Biochemist: The target is the unsaturated rhamnogalacturonyl hydrolase YesR, from bacteria, or possibly one domain of it: MGVCSPAVERYLTGVLKNQVDALVSLQAKSGMWHTLVDDPGSYEEASATAGFAYGITKAVNMGILDASYKGAAEKALDAVLGCITEDGIVEQVSYGTPMGRESKDFYKEIPLQPMPYGQALAILFFMEWLNDGGK

The starting design is a 73-residue minibinder: QAEAAEELFEQFEDDLTDEDMERLAWFALEYGYRRHDDDDDDDEEREALMRILPALLRRAIRRVIRRIARRAA

How does it sit?

Structural biologist: Every structure and binding effect here is computed, not measured. The binder lays its second and third helices across a largely hydrophobic surface. From helix 2, Ala25, Trp26 and Leu29 cover the target's Tyr117, Ala120 and Leu124. From helix 3, Leu57, Ile61, Val64, Ile65 and Ile68 run from the target's Pro116 past Ile123 to Phe126 and Leu130, and Arg71 forms a salt bridge with the target's Asp132.

Biochemist: The first round puts Met50Gln, Pro54Met and Arg58Glu into the binder's helix 3. Do these mutations strengthen binding?

Structural biologist: Yes, predicted binding strengthens, and this becomes the baseline. Positions 50 and 54 had no steady contact. Now Gln50 meets the target's Pro116, and Met54 lies across Met115, Pro116 and Gln119. Glu58 keeps arginine's contact with the target's Ile89. Replacing a helix-straining proline with a long hydrophobic side chain plausibly helps, though it isn't isolated.

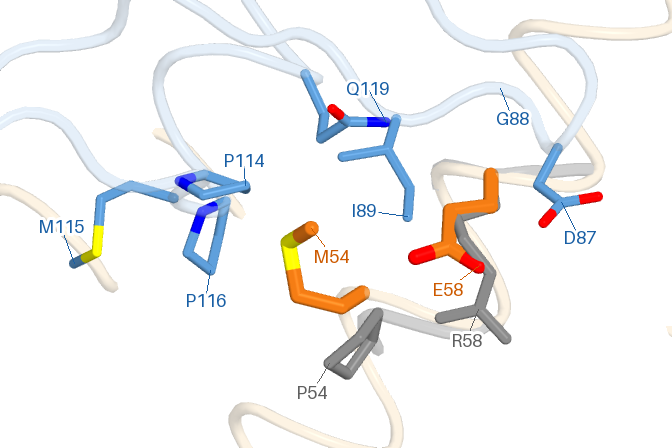
Arg58Glu and Pro54Met near the target's Ile89, Met115 and Pro116, with old side chains gray, new ones orange and target residues blue. The close-ups each come from a single predicted structure, whose polar contacts are dashed; the text counts only contacts that most of the models share.

Biochemist: Does it bind better with Asp18Ala, Leu57Pro and Arg67Met?

Structural biologist: No, it is predicted to be far worse, with no reliable placement on the target. Leu57 was touching the target's Pro116, Gln119 and Ile123, while Asp18 and Arg67 met Met127 and Leu130. I suspect the proline, which lacks the amide hydrogen a helix needs.

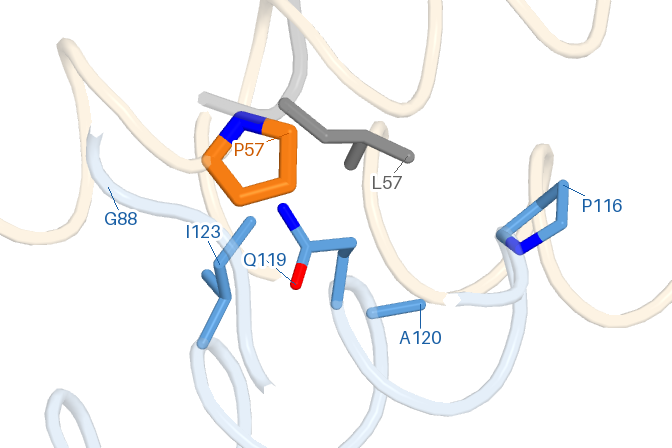
Leu57Pro with the target's Pro116, Gln119 and Ile123.

Biochemist: Are Gln50Met, Glu58Arg and Ile61Val beneficial, detrimental or neutral?

Structural biologist: Neutral in the prediction, so the baseline stays. Met50 still meets the target's Pro116, and Arg58 adds Asp87 and Gly88. Val61 gives up the target's Phe126 but reaches Ile84 and Gln119. Two earlier mutations are reversed without evident cost, which hints that Met54 matters most.

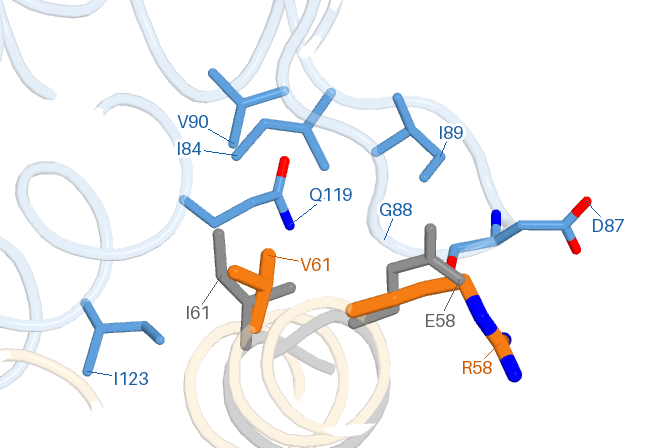
Ile61Val and Glu58Arg with the target's Ile84, Gly88 and Ile89.

Biochemist: Do Leu53Phe, Ile61Val and Ile65Asn tighten binding?

Structural biologist: No, computed binding is much weaker. Ile65 sat against the target's Leu81, Ile84 and Phe126, whereas Asn65 only grazes Leu81. The binder shifts, Phe53 meets the target's Gln119 and Ile123, and Gln50 and Met54 leave Pro116. A polar amide probably suits that greasy patch poorly, though the bulky phenylalanine may contribute.

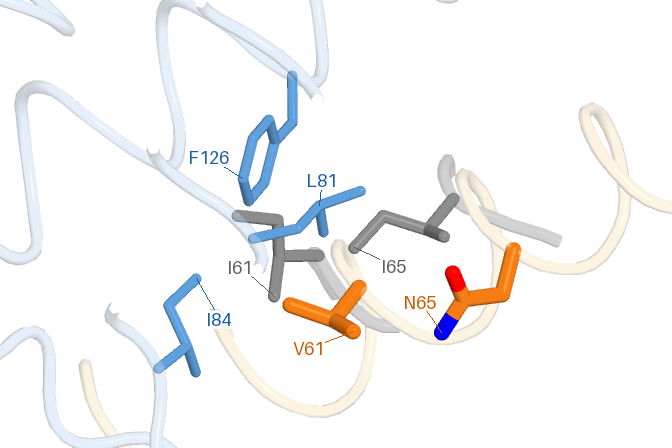
Ile61Val and Ile65Asn by the target's Leu81, Ile84 and Phe126, with the old binder laid onto the new pose.

Biochemist: Is binding better with Asp18Val, Leu29Met and Arg62Trp?

Structural biologist: No, far worse in the model. Val18 and Met29 keep their predecessors' partners. Trp62 trades arginine's hydrogen bond to the backbone of the target's Asp87 for bonds to Thr85 and Glu86. Losing a positive charge beside that acidic loop might hurt, but the contacts don't explain so large a drop.

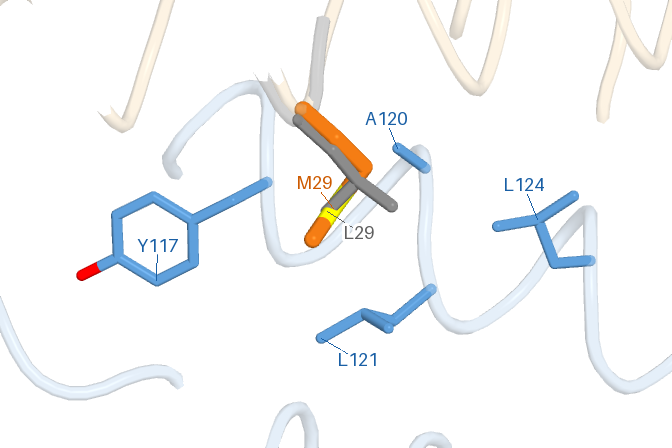
Leu29Met with the target's Tyr117, Ala120 and Leu121.

Biochemist: How would you label Glu22Asp, Ala28Trp and Ile61Met?

Structural biologist: Strongly detrimental, by prediction, and no dependable complex emerges. Ala28 lay against the target's Pro116, where tryptophan may not fit. Methionine may also mismatch the space Ile61 filled among the target's Gly88, Ile123 and Phe126. Glu22 had little contact to lose.

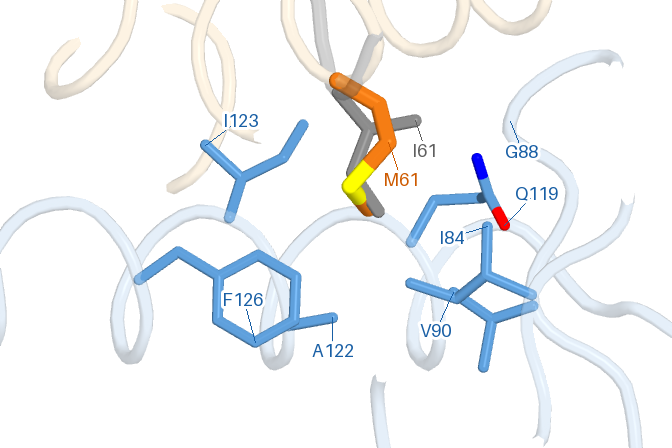
Ile61Met with the target's Gly88, Ile123 and Phe126.

Biochemist: Do Leu53Ala, Ala60Leu and Arg62His strengthen binding?

Structural biologist: No, it is expected to weaken. Ala53 still touches the target's Pro116, and Leu60, despite its size, only brushes Ile123. His62 hydrogen-bonds to the backbone of the target's Asp87 and Gly88, but is mostly uncharged. The binder's Leu29 loses the target's Ala120. No single cause stands out.

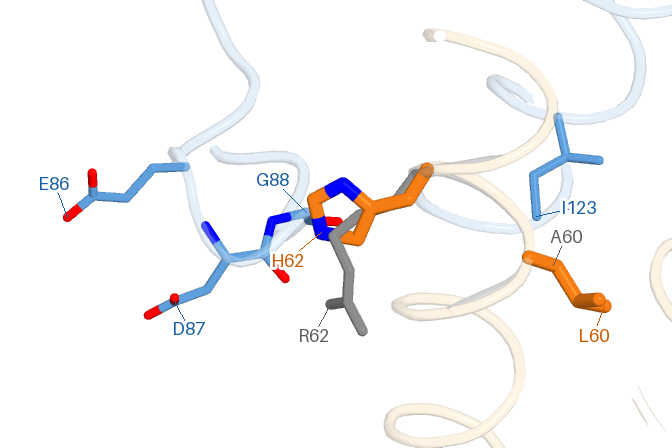
Arg62His and Ala60Leu with the target's Asp87, Gly88 and Ile123.

Biochemist: Does the binder do better with Ala25Leu, Leu29Val and Ile61Pro?

Structural biologist: No, predicted binding is far worse, and the pose is uncertain. Proline probably distorts helix 3 at the heart of the interface. Leucine may also crowd the target's Ala120 and Leu124, where Ala25 fitted, and valine shortens position 29's reach toward the target's Tyr117.

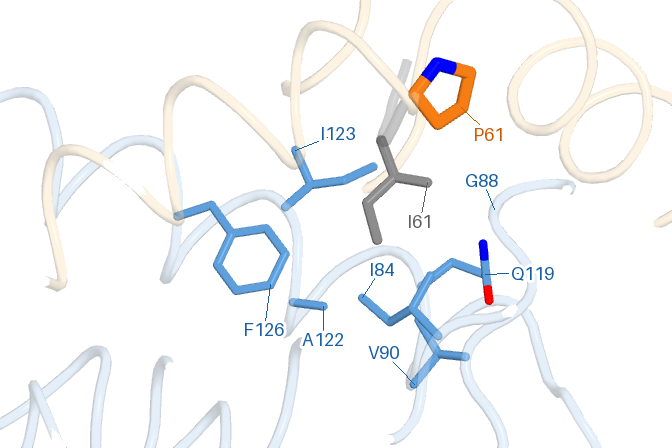
Ile61Pro near the target's Gly88, Ile123 and Phe126, with the variant laid onto the earlier design's pose.

Biochemist: Which label fits Met21Phe, Glu22Leu and Glu58Asp?

Structural biologist: Heavily detrimental, as computed, with no trustworthy docking to inspect. The binder's Met21 rested on the target's Met127, and Glu58 on Ile89. A rigid ring could fit the first site badly, and aspartate is shorter and less helix-friendly than glutamate, but those are guesses.

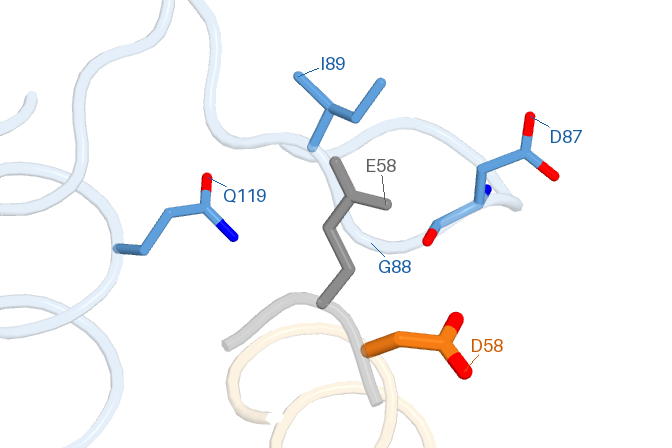
Glu58Asp near the target's Asp87 and Ile89, with the variant laid onto the earlier design's pose.

Biochemist: Do Met21Gln and Arg62Ala strengthen the interaction?

Structural biologist: No, the modelled interaction is far weaker. Gln21 lets go of the target's Met127, and Ala62 loses the hydrogen bond to Asp87. The binder moves, pulling Gln50 and Met54 off the target's Pro116. Both original side chains may help hold it in register.

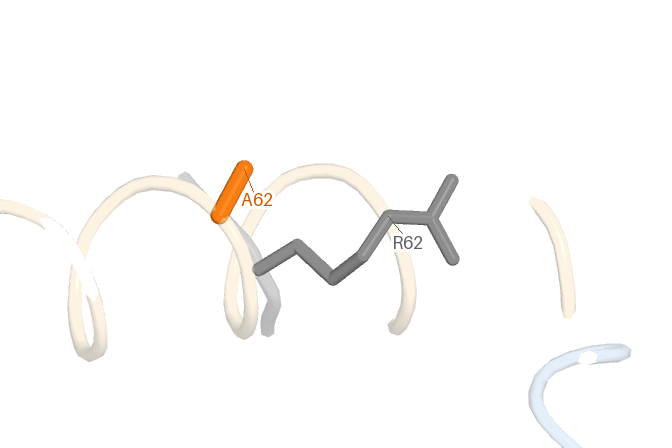
Arg62Ala, with the old binder laid onto the new pose and no target residue close enough to draw.

Biochemist: Does it bind better with Leu29Ile, Glu58Phe and Ile68Asn?

Structural biologist: No, the prediction is far worse, and gives no convincing pose. Ile68 nestled against the target's Leu77, Phe126 and Leu130, unpromising company for asparagine. Isoleucine's earlier branch may also spoil position 29's fit, and Phe58 puts a large ring by the target's Ile89.

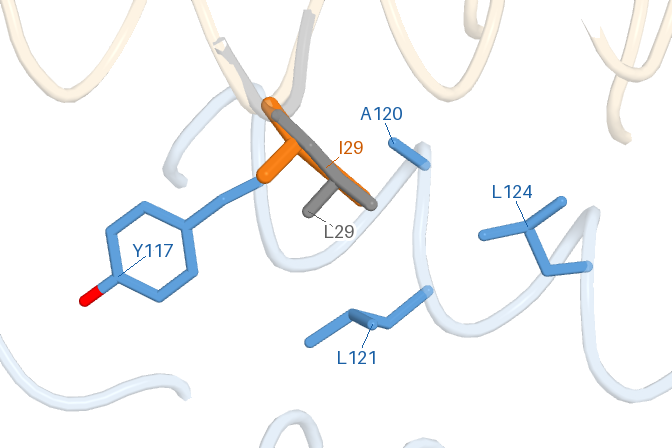
Leu29Ile with the target's Tyr117, Ala120 and Leu121.

Biochemist: Beneficial, detrimental or neutral for Glu22Phe, Tyr31Phe and Ile61Gln?

Structural biologist: Detrimental, the model says. Phe22 gains contact with the target's Met127 and Glu128, while Phe31 loses a marginal one with Pro116. Gln61 leaves the target's Gly88 and Ile123 for Ile84, keeping Phe126, and the displaced binder loses Met54's hold on Pro116. A polar group at this hydrophobic center is a likely liability.

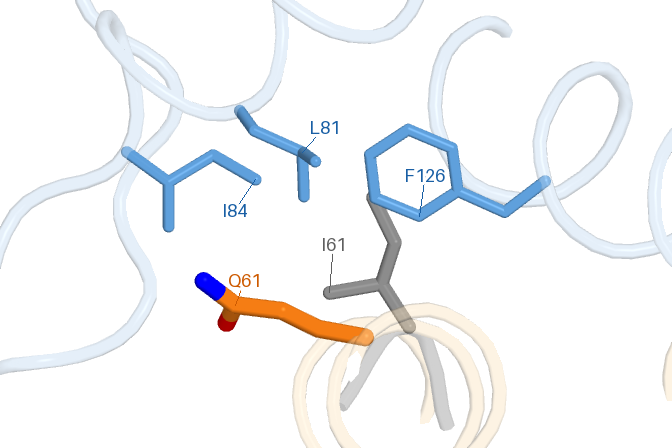
Ile61Gln by the target's Ile84 and Phe126, with the old binder laid onto the new pose.

Biochemist: Is binding strengthened by Asp18Val, Leu29Trp and Arg67Met?

Structural biologist: No, predicted binding falls sharply. Val18 and Met67 keep their contacts, but Trp29 loses the target's Ala120, and the binder's Ile61 and Ile65 both leave the target's Phe126. The large ring may disturb how both helices sit, though Asp18Val also appeared in an earlier steep drop.

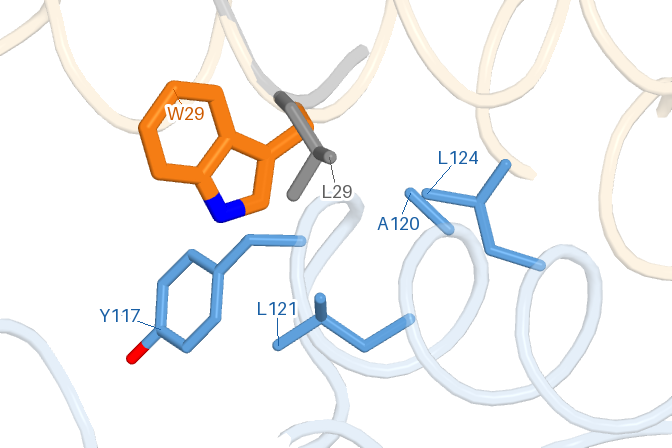
Leu29Trp with the target's Tyr117, Ala120 and Leu121.

Biochemist: Do Asp18Lys, Ile65Tyr and Arg71Tyr make it bind better?

Structural biologist: No, much worse by the computation. Lys18 adds the target's Gly134, but Tyr65 loses Phe126. Tyr71 still lies on the target's Leu130, yet forfeits arginine's salt bridge with Asp132 and its backbone hydrogen bonds to Trp129 and Leu130. That polar anchor is probably costly to lose.

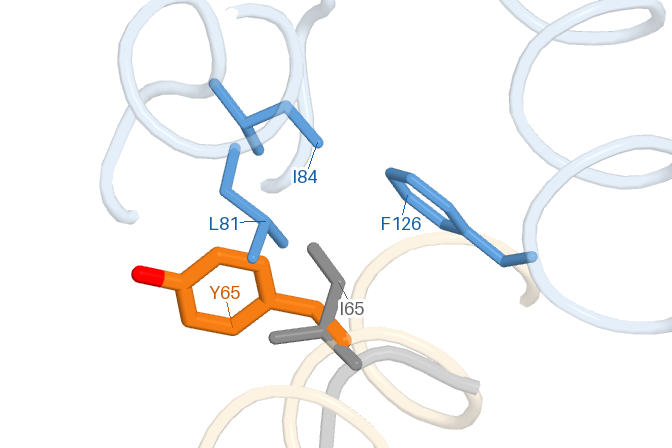
Ile65Tyr with the target's Leu81, Ile84 and Phe126.

Biochemist: What label do Glu22Ala, Ala25Val and Gln50Leu get?

Structural biologist: Detrimental, as predicted binding goes. Leu50 keeps the target's Pro116, and Ala22 loses only glancing contacts. Val25 adds the target's Ile123, but the binder's Met21 and Trp26 come off the target's Met127 and Leu124. The extra bulk may prop helix 2 away from the surface.

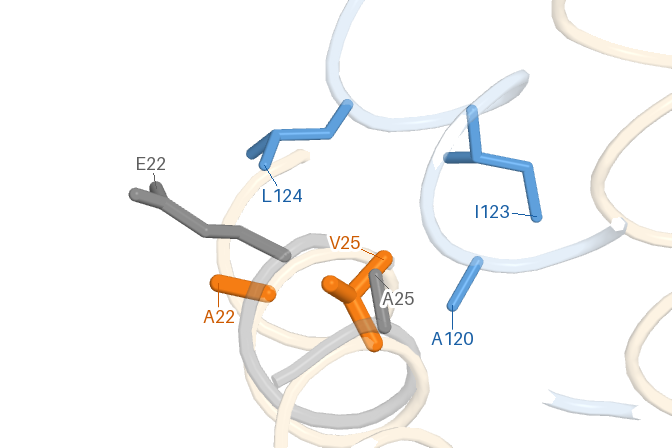
Ala25Val and Glu22Ala with the target's Ala120, Ile123 and Leu124.

Biochemist: Do Glu22Thr, Gly32Tyr and Ile61Val strengthen binding?

Structural biologist: Yes, it is predicted to be stronger, and all three enter the baseline. Gly32 hardly reached the target's Tyr117, but Tyr32 covers Met115, Pro116 and Tyr117. Val61 again exchanges the target's Phe126 for Ile84 and Gln119, and Thr22 stays marginal. Since Val61 was part of a neutral round, the tyrosine is the likeliest source, adding surface where glycine had no side chain.

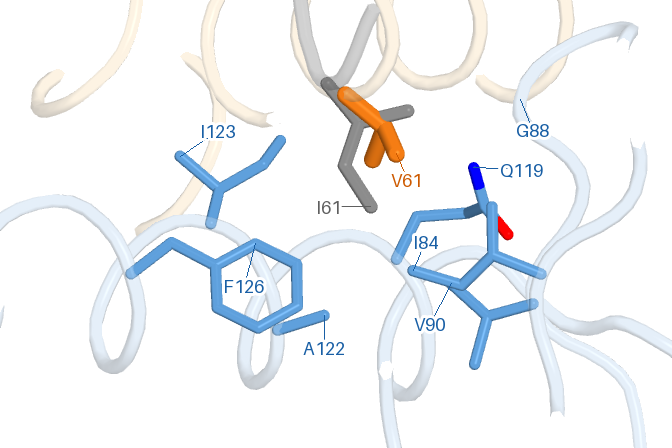
Ile61Val with the target's Ile84, Gly88, Gln119 and Ile123.

Biochemist: Is binding better with Leu57Asp, Val61Ile and Arg62Trp?

Structural biologist: No, it is modelled as far worse, without a credible pose. Isoleucine has already served at 61, so the others look more suspect. Asp57 would bury a charge where leucine met the target's Pro116 and Gln119, and Trp62 removes the arginine that bonded to the target's Asp87.

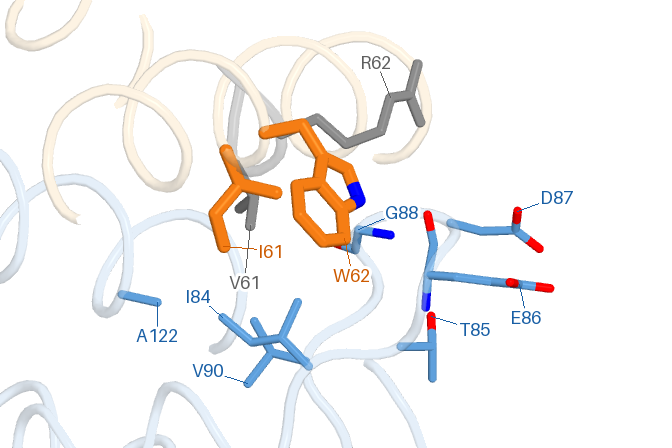
Val61Ile and Arg62Trp with the target's Ile84, Glu86 and Asp87.

Biochemist: How do you label His36Arg and Val64Met?

Structural biologist: Beneficial in the prediction, and both are kept. His36, in a binder loop, had no steady partner, while the longer Arg36 reaches the target's Thr97. Met64 keeps the target's Phe126 and Met127, perhaps filling the space better than valine. Val61 gains the target's Val90, although Met21 loses Met127 and Ile68 loses Leu77. Either mutation could account for the gain.

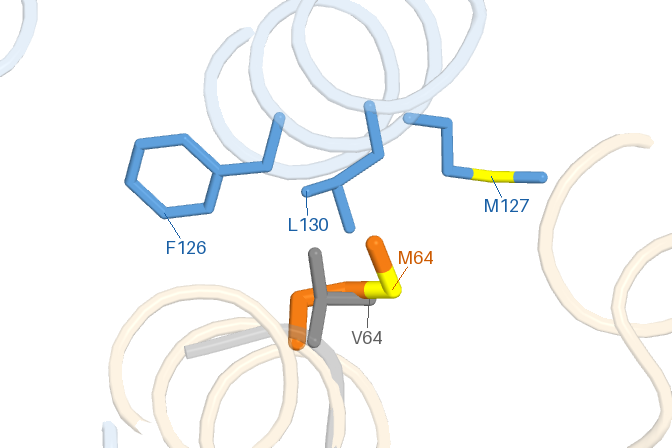
Val64Met with the target's Phe126, Met127 and Leu130.

Biochemist: Which design is best overall?

Structural biologist: This latest baseline, with a confidently modelled interface and far better predicted binding than the start: QAEAAEELFEQFEDDLTDEDMTRLAWFALEYYYRRRDDDDDDDEEREALQRILMALLERAVRRMIRRIARRAA

It carries Glu22Thr, Gly32Tyr, His36Arg, Met50Gln, Pro54Met, Arg58Glu, Ile61Val and Val64Met.

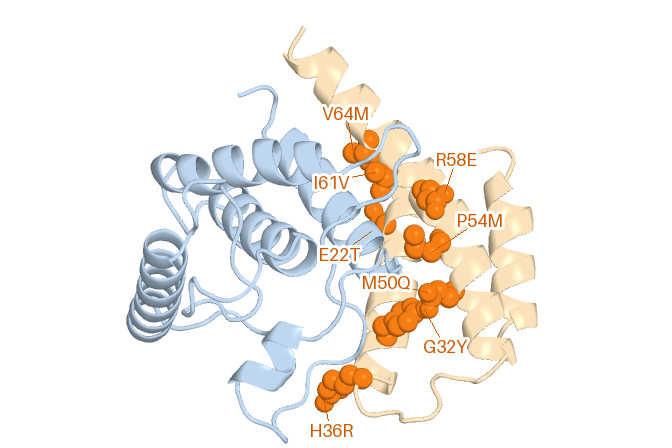
The whole final complex, target pale blue and binder pale orange, with side chains that differ from the start as orange spheres.

Biochemist: So what does this target want from a binder?

Structural biologist: Mutations came in groups, so individual preferences are inferences. The predictions favor two intact helices with a closely fitted hydrophobic face. Binder Tyr32 and Met54 cover the target's Met115 and Pro116, Leu29 suits its Tyr117 and Ala120, and small alanines at 25 and 28 let helix 2 lie close. Helix 3 does best with Leu57, valine or isoleucine at 61, methionine or valine at 64, and isoleucine at 65 and 68. At the edges, the predictions favor Arg62 by the target's Asp87, Arg71 by its Asp132, and possibly Arg36 by its Thr97. They disfavor proline within helix 3, polar or charged residues at 57, 61, 65 and 68, and added bulk at 25, 28, 29 and 65.